Designing a minibinder against an Enterobacter protein kinase

The target is a serine/threonine-protein kinase from Enterobacter.

Target sequence: MKSRLPLINVIPYQDRAMSSGMVGAGTYGCVYNDPDHEGFVVKIWLHNVDCLTVIRECNAFQKYYKNKFAYVTLEYFGGGQVRPVLHMLKLTGTPLNQLPVEHRPENSKYLWRQMETHLRWAGVTHLDMAEQNILYDPDDRVIDPKHGKPTVYKPFDFT

Starting binder sequence: MEEISKEELYRQMLSMLREFAENIVEVPENGVIEVKTKDGEELKAVVRNNRLRFYPPEADFPDVEPEEKSEEELIEIIKRILKALKEQ

The two are predicted to dock like this:
Amino acid sequence: MKSRLPLINVIPYQDRAMSSGMVGAGTYGCVYNDPDHEGFVVKIWLHNVDCLTVIRECNAFQKYYKNKFAYVTLEYFGGGQVRPVLHMLKLTGTPLNQLPVEHRPENSKYLWRQMETHLRWAGVTHLDMAEQNILYDPDDRVIDPKHGKPTVYKPFDFT
Amino acid sequence: MEEISKEELYRQMLSMLREFAENIVEVPENGVIEVKTKDGEELKAVVRNNRLRFYPPEADFPDVEPEEKSEEELIEIIKRILKALKEQ
Repeated sequence: MKSRLPLINVIPYQDRAMSSGMVGAGTYGCVYNDPDHEGFVVKIWLHNVDCLTVIRECNAFQKYYKNKFAYVTLEYFGGGQVRPVLHMLKLTGTPLNQLPVEHRPENSKYLWRQMETHLRWAGVTHLDMAEQNILYDPDDRVIDPKHGKPTVYKPFDFT
Repeated sequence: MEEISKEELYRQMLSMLREFAENIVEVPENGVIEVKTKDGEELKAVVRNNRLRFYPPEADFPDVEPEEKSEEELIEIIKRILKALKEQ
């Protein structure tokens, strides 16, 4: 005779994230507003990704910004599947590749080198930074918490 | 909406933990679980908003508030995780 197991109703995580609103999409996955953490976003990969890949990106984000500004959870995706989800502080701005050249700052080369220097100081190396992975918001400065310097070029994809 | 048993959900969560974690150390009394990954990464896990969050080892928890889960609740969560690991 089978014992009865208590059942619970769960909304698969992808559906919860989609209901919170998509922020961006790429070839590897999508970013949504965090359904459980105001002011954060979640990154969900399109394909099966191992936990170690997710954790490495989390560590890189934390090295550059702050330890509490990124973390990983394990979430139920339906169909008996649990997957890792990366939570990150929601950064403001427009990806550089979406800015017309005339709307980019005149000192763009300097800002880019400044960002690269800050990444090196934080110990985040071996990144292939591209314009689509850098946000620009001239009205919102993020203080590099490790080095205390303001920056307007904000990297966000540390894979 | 999908129906699932709590035991099945925990089993799936533990299966994922086993994929990346080499060792899950029993929680110190401060409510932080230490995890070592197969890549040799060290992580700190805490329960917040009824979820297990994994942070890097340098994470500072000044935000681990008086509202953090009681020691009994944390211990119960950890016991369920450890029991499931040992039973398989």

All structures and binding outcomes described here come from computer prediction, not from measurement.

The first step changes Leu9 of the binder to Arg, and predicted affinity falls sharply. Leu9, in the first helix, rests against the target's Tyr76, whereas the Arg variant has no reliable bound structure. The likely cause is that a compact hydrophobic side chain suits this aromatic surface better than a long, charged one that is costly to take out of water. The starting design remains the parent, against which the next edit is judged.

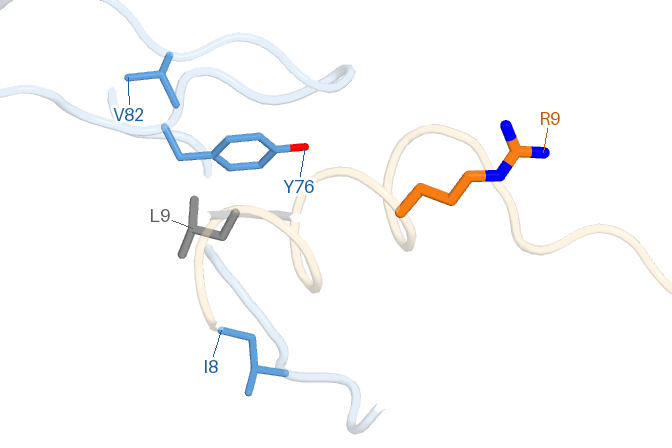
Leu9 to Arg laid onto the parent's pose near target Ile8, Tyr76 and Val82, with the old side chain gray, the new one orange and target residues blue. Each close-up shows one of several predicted models, with close polar atoms joined by dashes; a bond that most other predictions lack is treated as absent in the text.

Further along the same helix, Phe20 to Arg is expected to hurt badly. The phenyl ring covers the target's Cys51, Leu52 and Ile55, a nonpolar patch on a helix. With Arg, the binder cannot be placed with confidence, probably because the patch loses its hydrophobic cover.

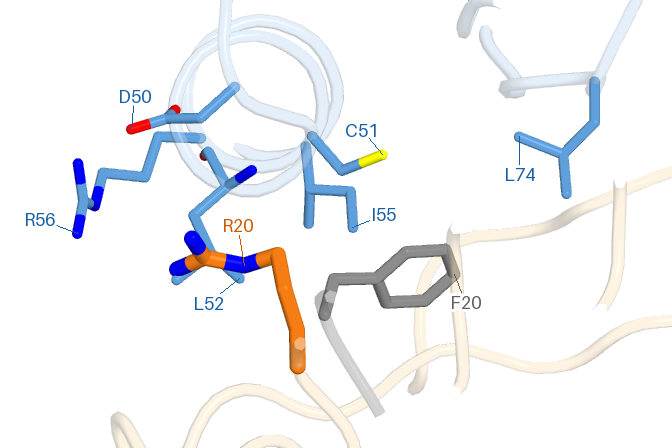
Phe20 to Arg laid onto the parent's pose, with target Cys51, Leu52, Ile55 and Arg56.

Glu3 to Lys, in the binder's first strand, leaves predicted affinity about the same. Glu3 only grazes the target's Leu7, Ile8 and Asn9, while Lys lies against Leu7. Elsewhere, the binder's Met13 gains contact with target Leu74, and its Gln12 loses contact with target Val82 and a hydrogen bond to the Gly80 backbone. Tolerance of a charge reversal suggests that position 3 contributes little. The edit is not kept.

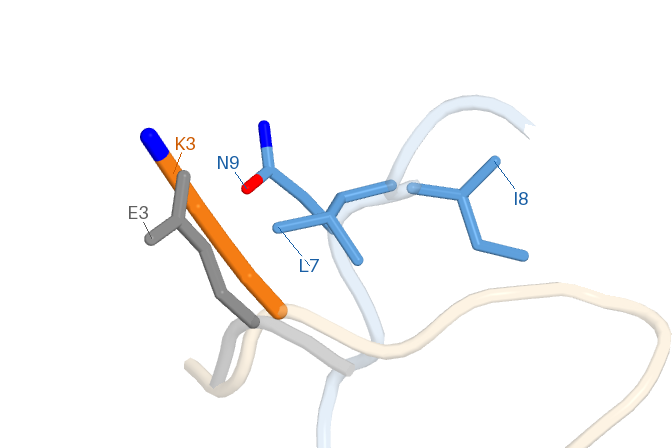
Glu3 to Lys beside target Leu7, Ile8 and Asn9.

With Ile4 to Thr, the modelled interface deteriorates severely. Ile4 makes a backbone hydrogen bond with the target's Ile8 and sets its side chain against Tyr76. No dependable binding arrangement emerges for the variant. Thr keeps the branched shape that favors strands, but it is smaller and more polar, so the side chain's hydrophobic fit appears to matter.

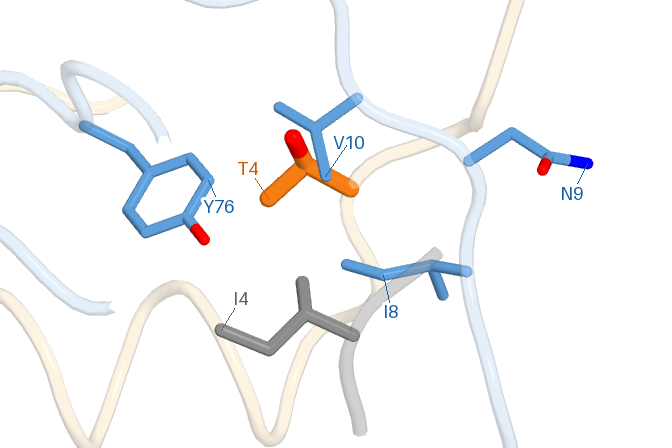
Ile4 to Thr laid onto the parent's pose, with target Ile8, Val10 and Tyr76.

The next step takes Phe54 to Trp, and the variant is predicted to bind far worse. Phe54, in the binder's fifth strand, forms a backbone hydrogen bond with target Val72, and its ring lies against Val72 and Leu74. The position of the Trp variant on the target is uncertain. Both residues are aromatic, so the larger indole may simply lack room where the strands meet.

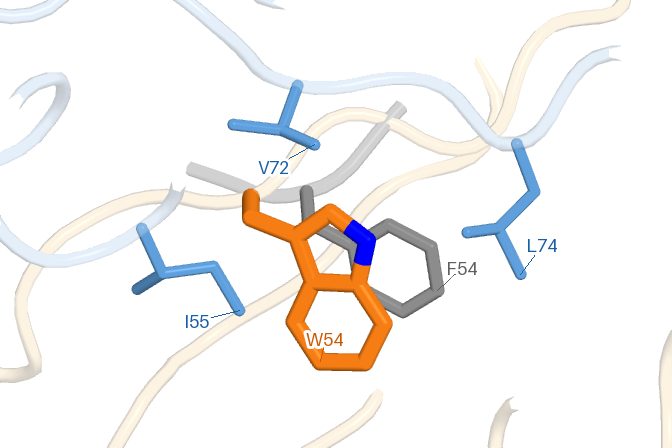
Phe54 to Trp with target Ile55, Val72 and Leu74.

Changing Ile4 to Tyr brings a steep fall in predicted affinity. No trustworthy complex replaces the one in which Ile4 meets the target's Ile8 and Tyr76. Since both the smaller Thr and the larger Tyr fare poorly, the site seems to call for a medium-sized aliphatic side chain.

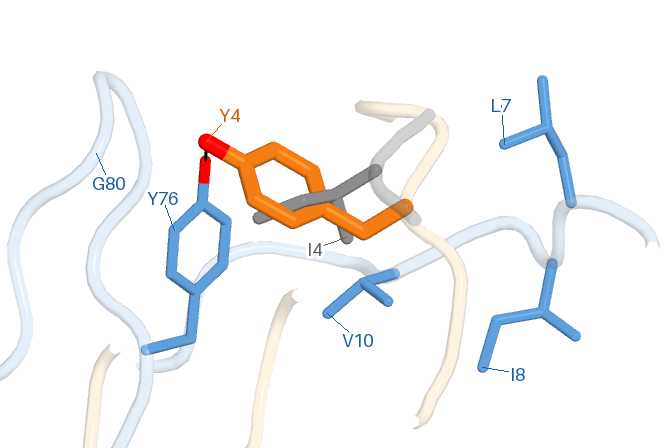
Ile4 to Tyr with target Ile8, Val10 and Tyr76.

Ser5 to Val is expected to hurt greatly. Ser5 only brushes the target's Pro6 and Leu7, yet the variant has no well-defined binding mode. The contacts do not explain this. Ser5 comes just before the binder's first helix, where a serine hydroxyl often caps exposed backbone amides, so Val may disturb the binder's own structure.

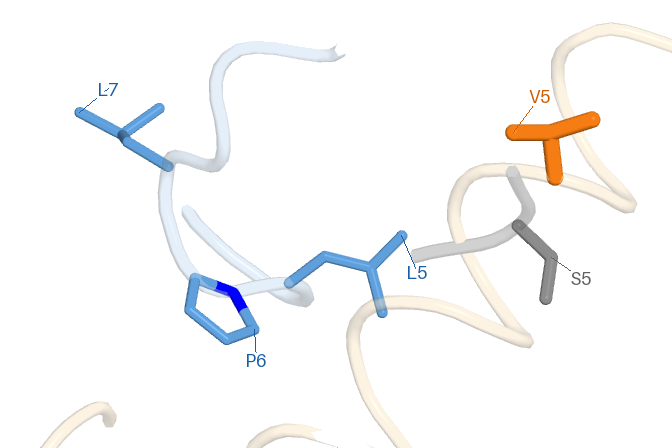
Ser5 to Val near target Leu5, Pro6 and Leu7.

When Glu2 is changed to Leu, predicted affinity falls. Leu preserves the backbone hydrogen bond to the target's Val10 and the contacts with Tyr76 and Gly78, and it also reaches Pro12. However, it cannot make the hydrogen bonds that Glu forms with Tyr76 and the Gly79 backbone. These polar links appear to be worth more than the added nonpolar contact, and Glu2 stays.

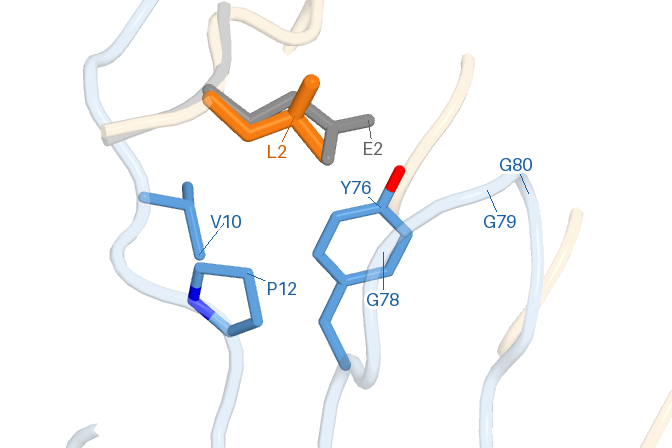
Glu2 to Leu with target Val10, Pro12, Tyr76, Gly78 and Gly79.

Glu41 to Asp, in the binder's fourth strand, improves the modelled interface. Both side chains hydrogen bond to Asn59 on the target's helix. Elsewhere, the binder's Glu3 settles against target Leu7, and its Gln12 loses the bond to the Gly80 backbone. These shifts do not clearly account for the gain, though Asp, being shorter and less flexible, may give up less freedom in making the same bond. This variant becomes the parent.

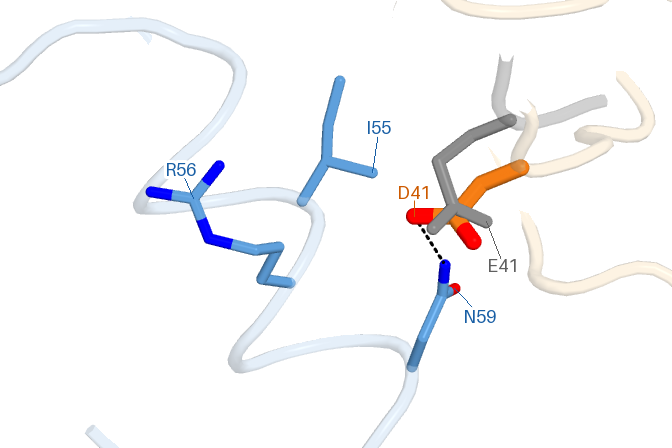
Glu41 to Asp with target Ile55, Arg56 and Asn59.

On this background, Phe20 to Asn is predicted to bind much worse. The ring that covers the target's Cys51, Leu52 and Ile55 gives way to a small amide, and the complex is no longer reliably modelled. Asn is neutral, so charge alone is unlikely to explain the earlier Arg result. What both edits remove is a broad hydrophobic face.

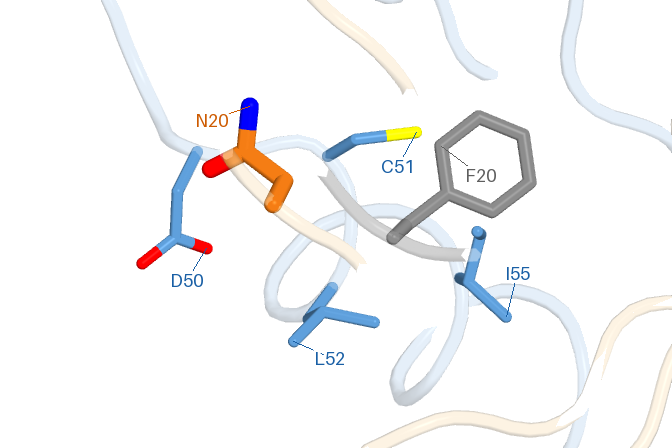
Phe20 to Asn with target Cys51, Leu52 and Ile55.

Glu7 to Ala makes no appreciable difference to the modelled interface. Either residue, in the binder's first helix, has only glancing contact with the target's Leu5. The carboxylate seems to do little for binding at this peripheral site, and the parent is unchanged.

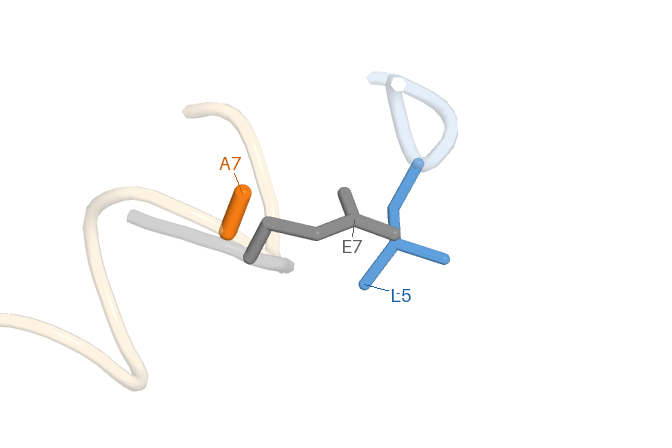
Glu7 to Ala near target Leu5.

After the edit of Leu52 to Gln, predicted affinity drops a long way. Leu52, in the binder's fifth strand, has only marginal contact with the target's Val72, Thr73 and Leu74, and the variant finds no convincing placement. So little direct contact cannot explain the loss. Leu52 may instead support the binder's core and hold this strand in position, a job that polar Gln would do poorly.

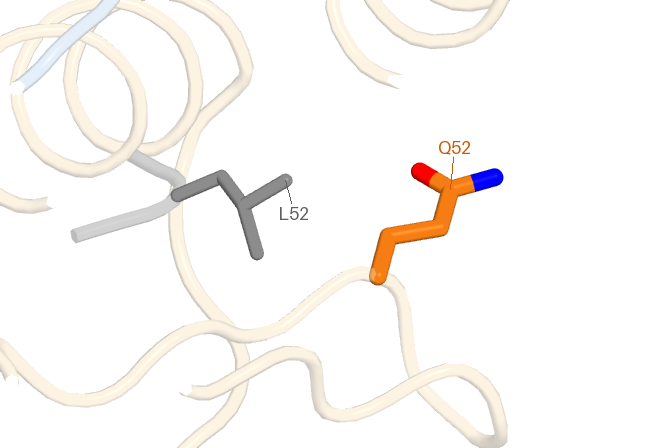
Leu52 to Gln laid onto the parent's pose, with no target residue near enough to be drawn.

Met16 to Trp causes a large deterioration in the modelled interface. In the parent, Met16 extends from the first helix to the target's Cys51, Leu74 and Pro84. How the Trp variant would sit is unresolved. A slender, flexible Met can adapt to the space among these residues, which is probably too tight for a rigid double ring.

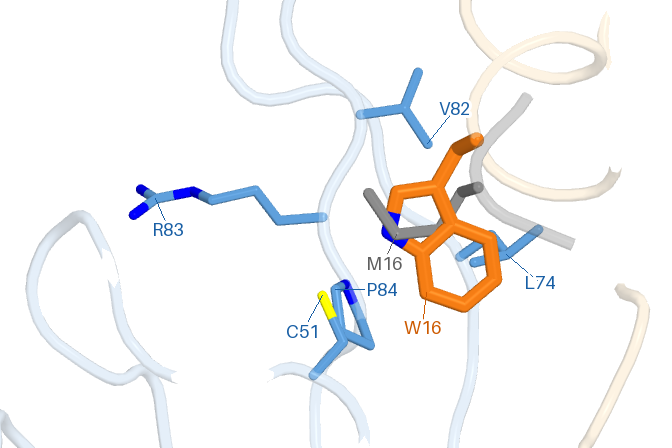
Met16 to Trp with target Cys51, Leu74, Val82 and Pro84.

At the neighboring position, Leu17 to Pro is expected to hurt severely. Leu17 contacts the target's Leu74, while the Pro variant yields no credible bound structure. Proline lacks the amide hydrogen needed for helical hydrogen bonding, so it probably distorts the helix that also presents Met16 and Phe20. The result may say more about the helix than about the leucine contact.

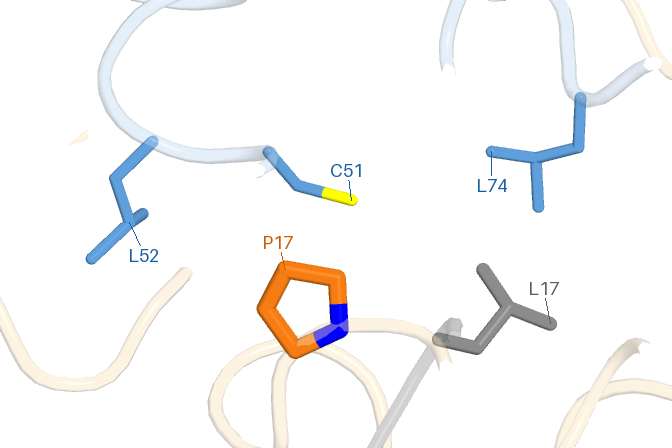
Leu17 to Pro laid onto the parent's pose, with target Cys51, Leu52 and Leu74.

With Leu43 to Lys, in the fourth strand, predicted affinity rises. Leu lies against the target's Ile55, whereas Lys hydrogen bonds to Asn59, already the partner of the binder's Asp41. The surrounding contacts also shift. The binder's Leu52 gains a backbone hydrogen bond and close contact with target Leu74, which Met13 now touches as well. Meanwhile, binder Gln12, Met16 and Leu17 draw away from target Val82, Pro84 and Leu74, respectively. The new polar link and the extended strand pairing plausibly outweigh those losses. The variant, carrying Asp41 and Lys43, becomes the parent.

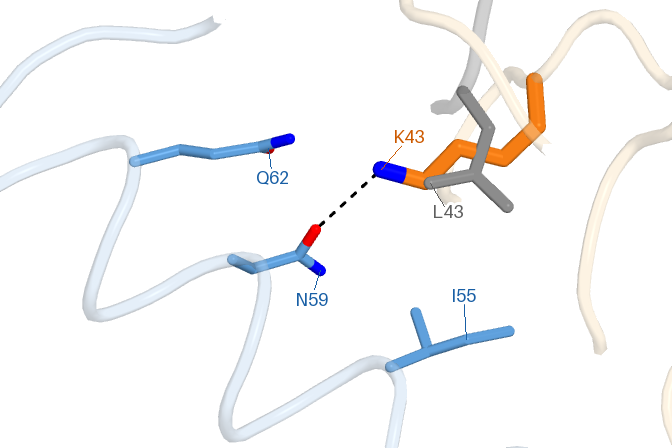
Leu43 to Lys with target Ile55, Asn59 and Gln62.

Glu3 to Gln is predicted to bind about as well as this parent. Where Glu only skims the target's first strand, Gln rests on Leu7 and hydrogen bonds to Asn9. As with Lys, closer contact brings no clear benefit, perhaps because water competes well for polar groups at the rim of an interface. Glu3 is retained.

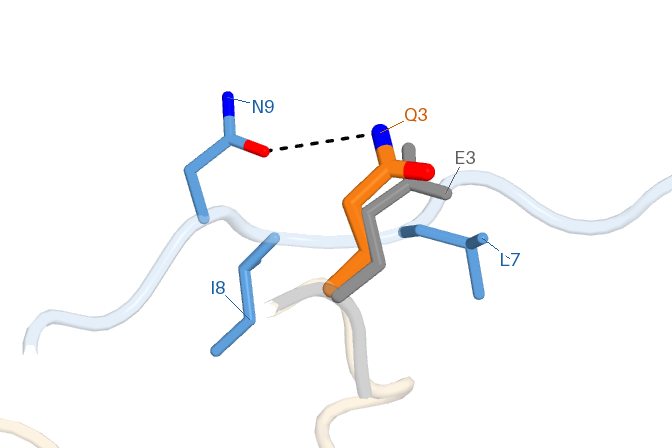
Glu3 to Gln beside target Leu7, Ile8 and Asn9.

Met13 to Ile makes the modelled interface deteriorate. From the binder's first helix, Met13 spans the target's Leu74 and Val82, but Ile reaches only Val82. Both are hydrophobic, so the difference probably lies in the longer reach of the unbranched Met. The edit is dropped.

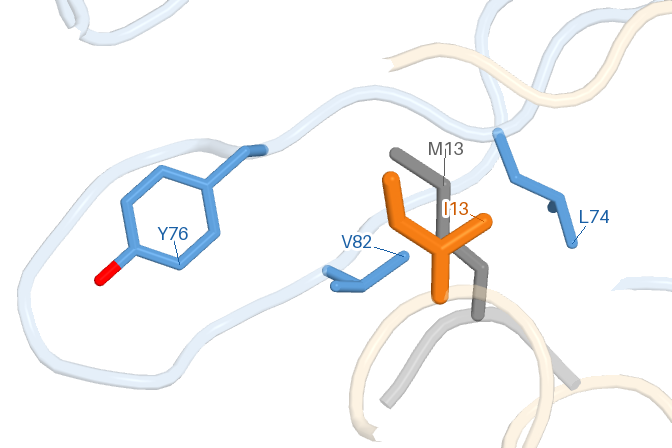
Met13 to Ile with target Leu74, Tyr76 and Val82.

The best design overall carries Glu41 to Asp and Leu43 to Lys. Its interface is modelled with confidence, and it is predicted to bind far better than the starting design.

Final binder sequence: MEEISKEELYRQMLSMLREFAENIVEVPENGVIEVKTKDGDEKKAVVRNNRLRFYPPEADFPDVEPEEKSEEELIEIIKRILKALKEQ

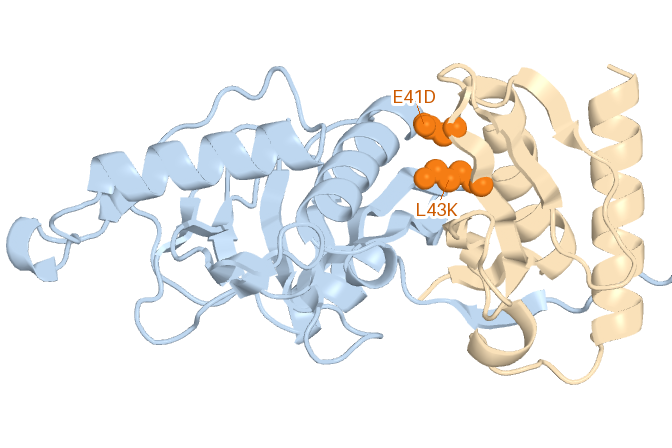
The whole final complex, with the target pale blue, the binder pale orange and the changed side chains, Asp41 and Lys43, as orange spheres.

For this target, the predictions favor a binder that pairs with exposed strands and covers the nonpolar surface between them with closely fitting side chains. The binder's Glu2 and Ile4 make backbone bonds to target Val10 and Ile8, and its Leu52 and Phe54 do the same with target Leu74 and Val72. Around the target's Tyr76, the preference is for medium aliphatic residues at binder positions 4 and 9 and a hydrogen-bonding Glu at 2. The surface formed by target Cys51, Leu52, Ile55, Val72, Leu74 and Val82 suits flexible methionines at binder positions 13 and 16 and phenyl rings at 20 and 54.

The target's Asn59 favors polar partners, a short acid at binder position 41 and Lys at 43. Salt bridges also join binder Asp39 to target Arg56 and binder Arg51 to target Asp36 and Glu75, although no step tests their value. Binder positions 3 and 7 tolerate the changes tried. The predictions argue against polar or charged replacements at 4, 9, 20 and 52, bulkier rings at 4, 16 and 54, Leu at 2, a shorter branched chain at 13 and proline within the first helix. They also favor keeping Ser5, a reminder that a residue with little target contact can still matter.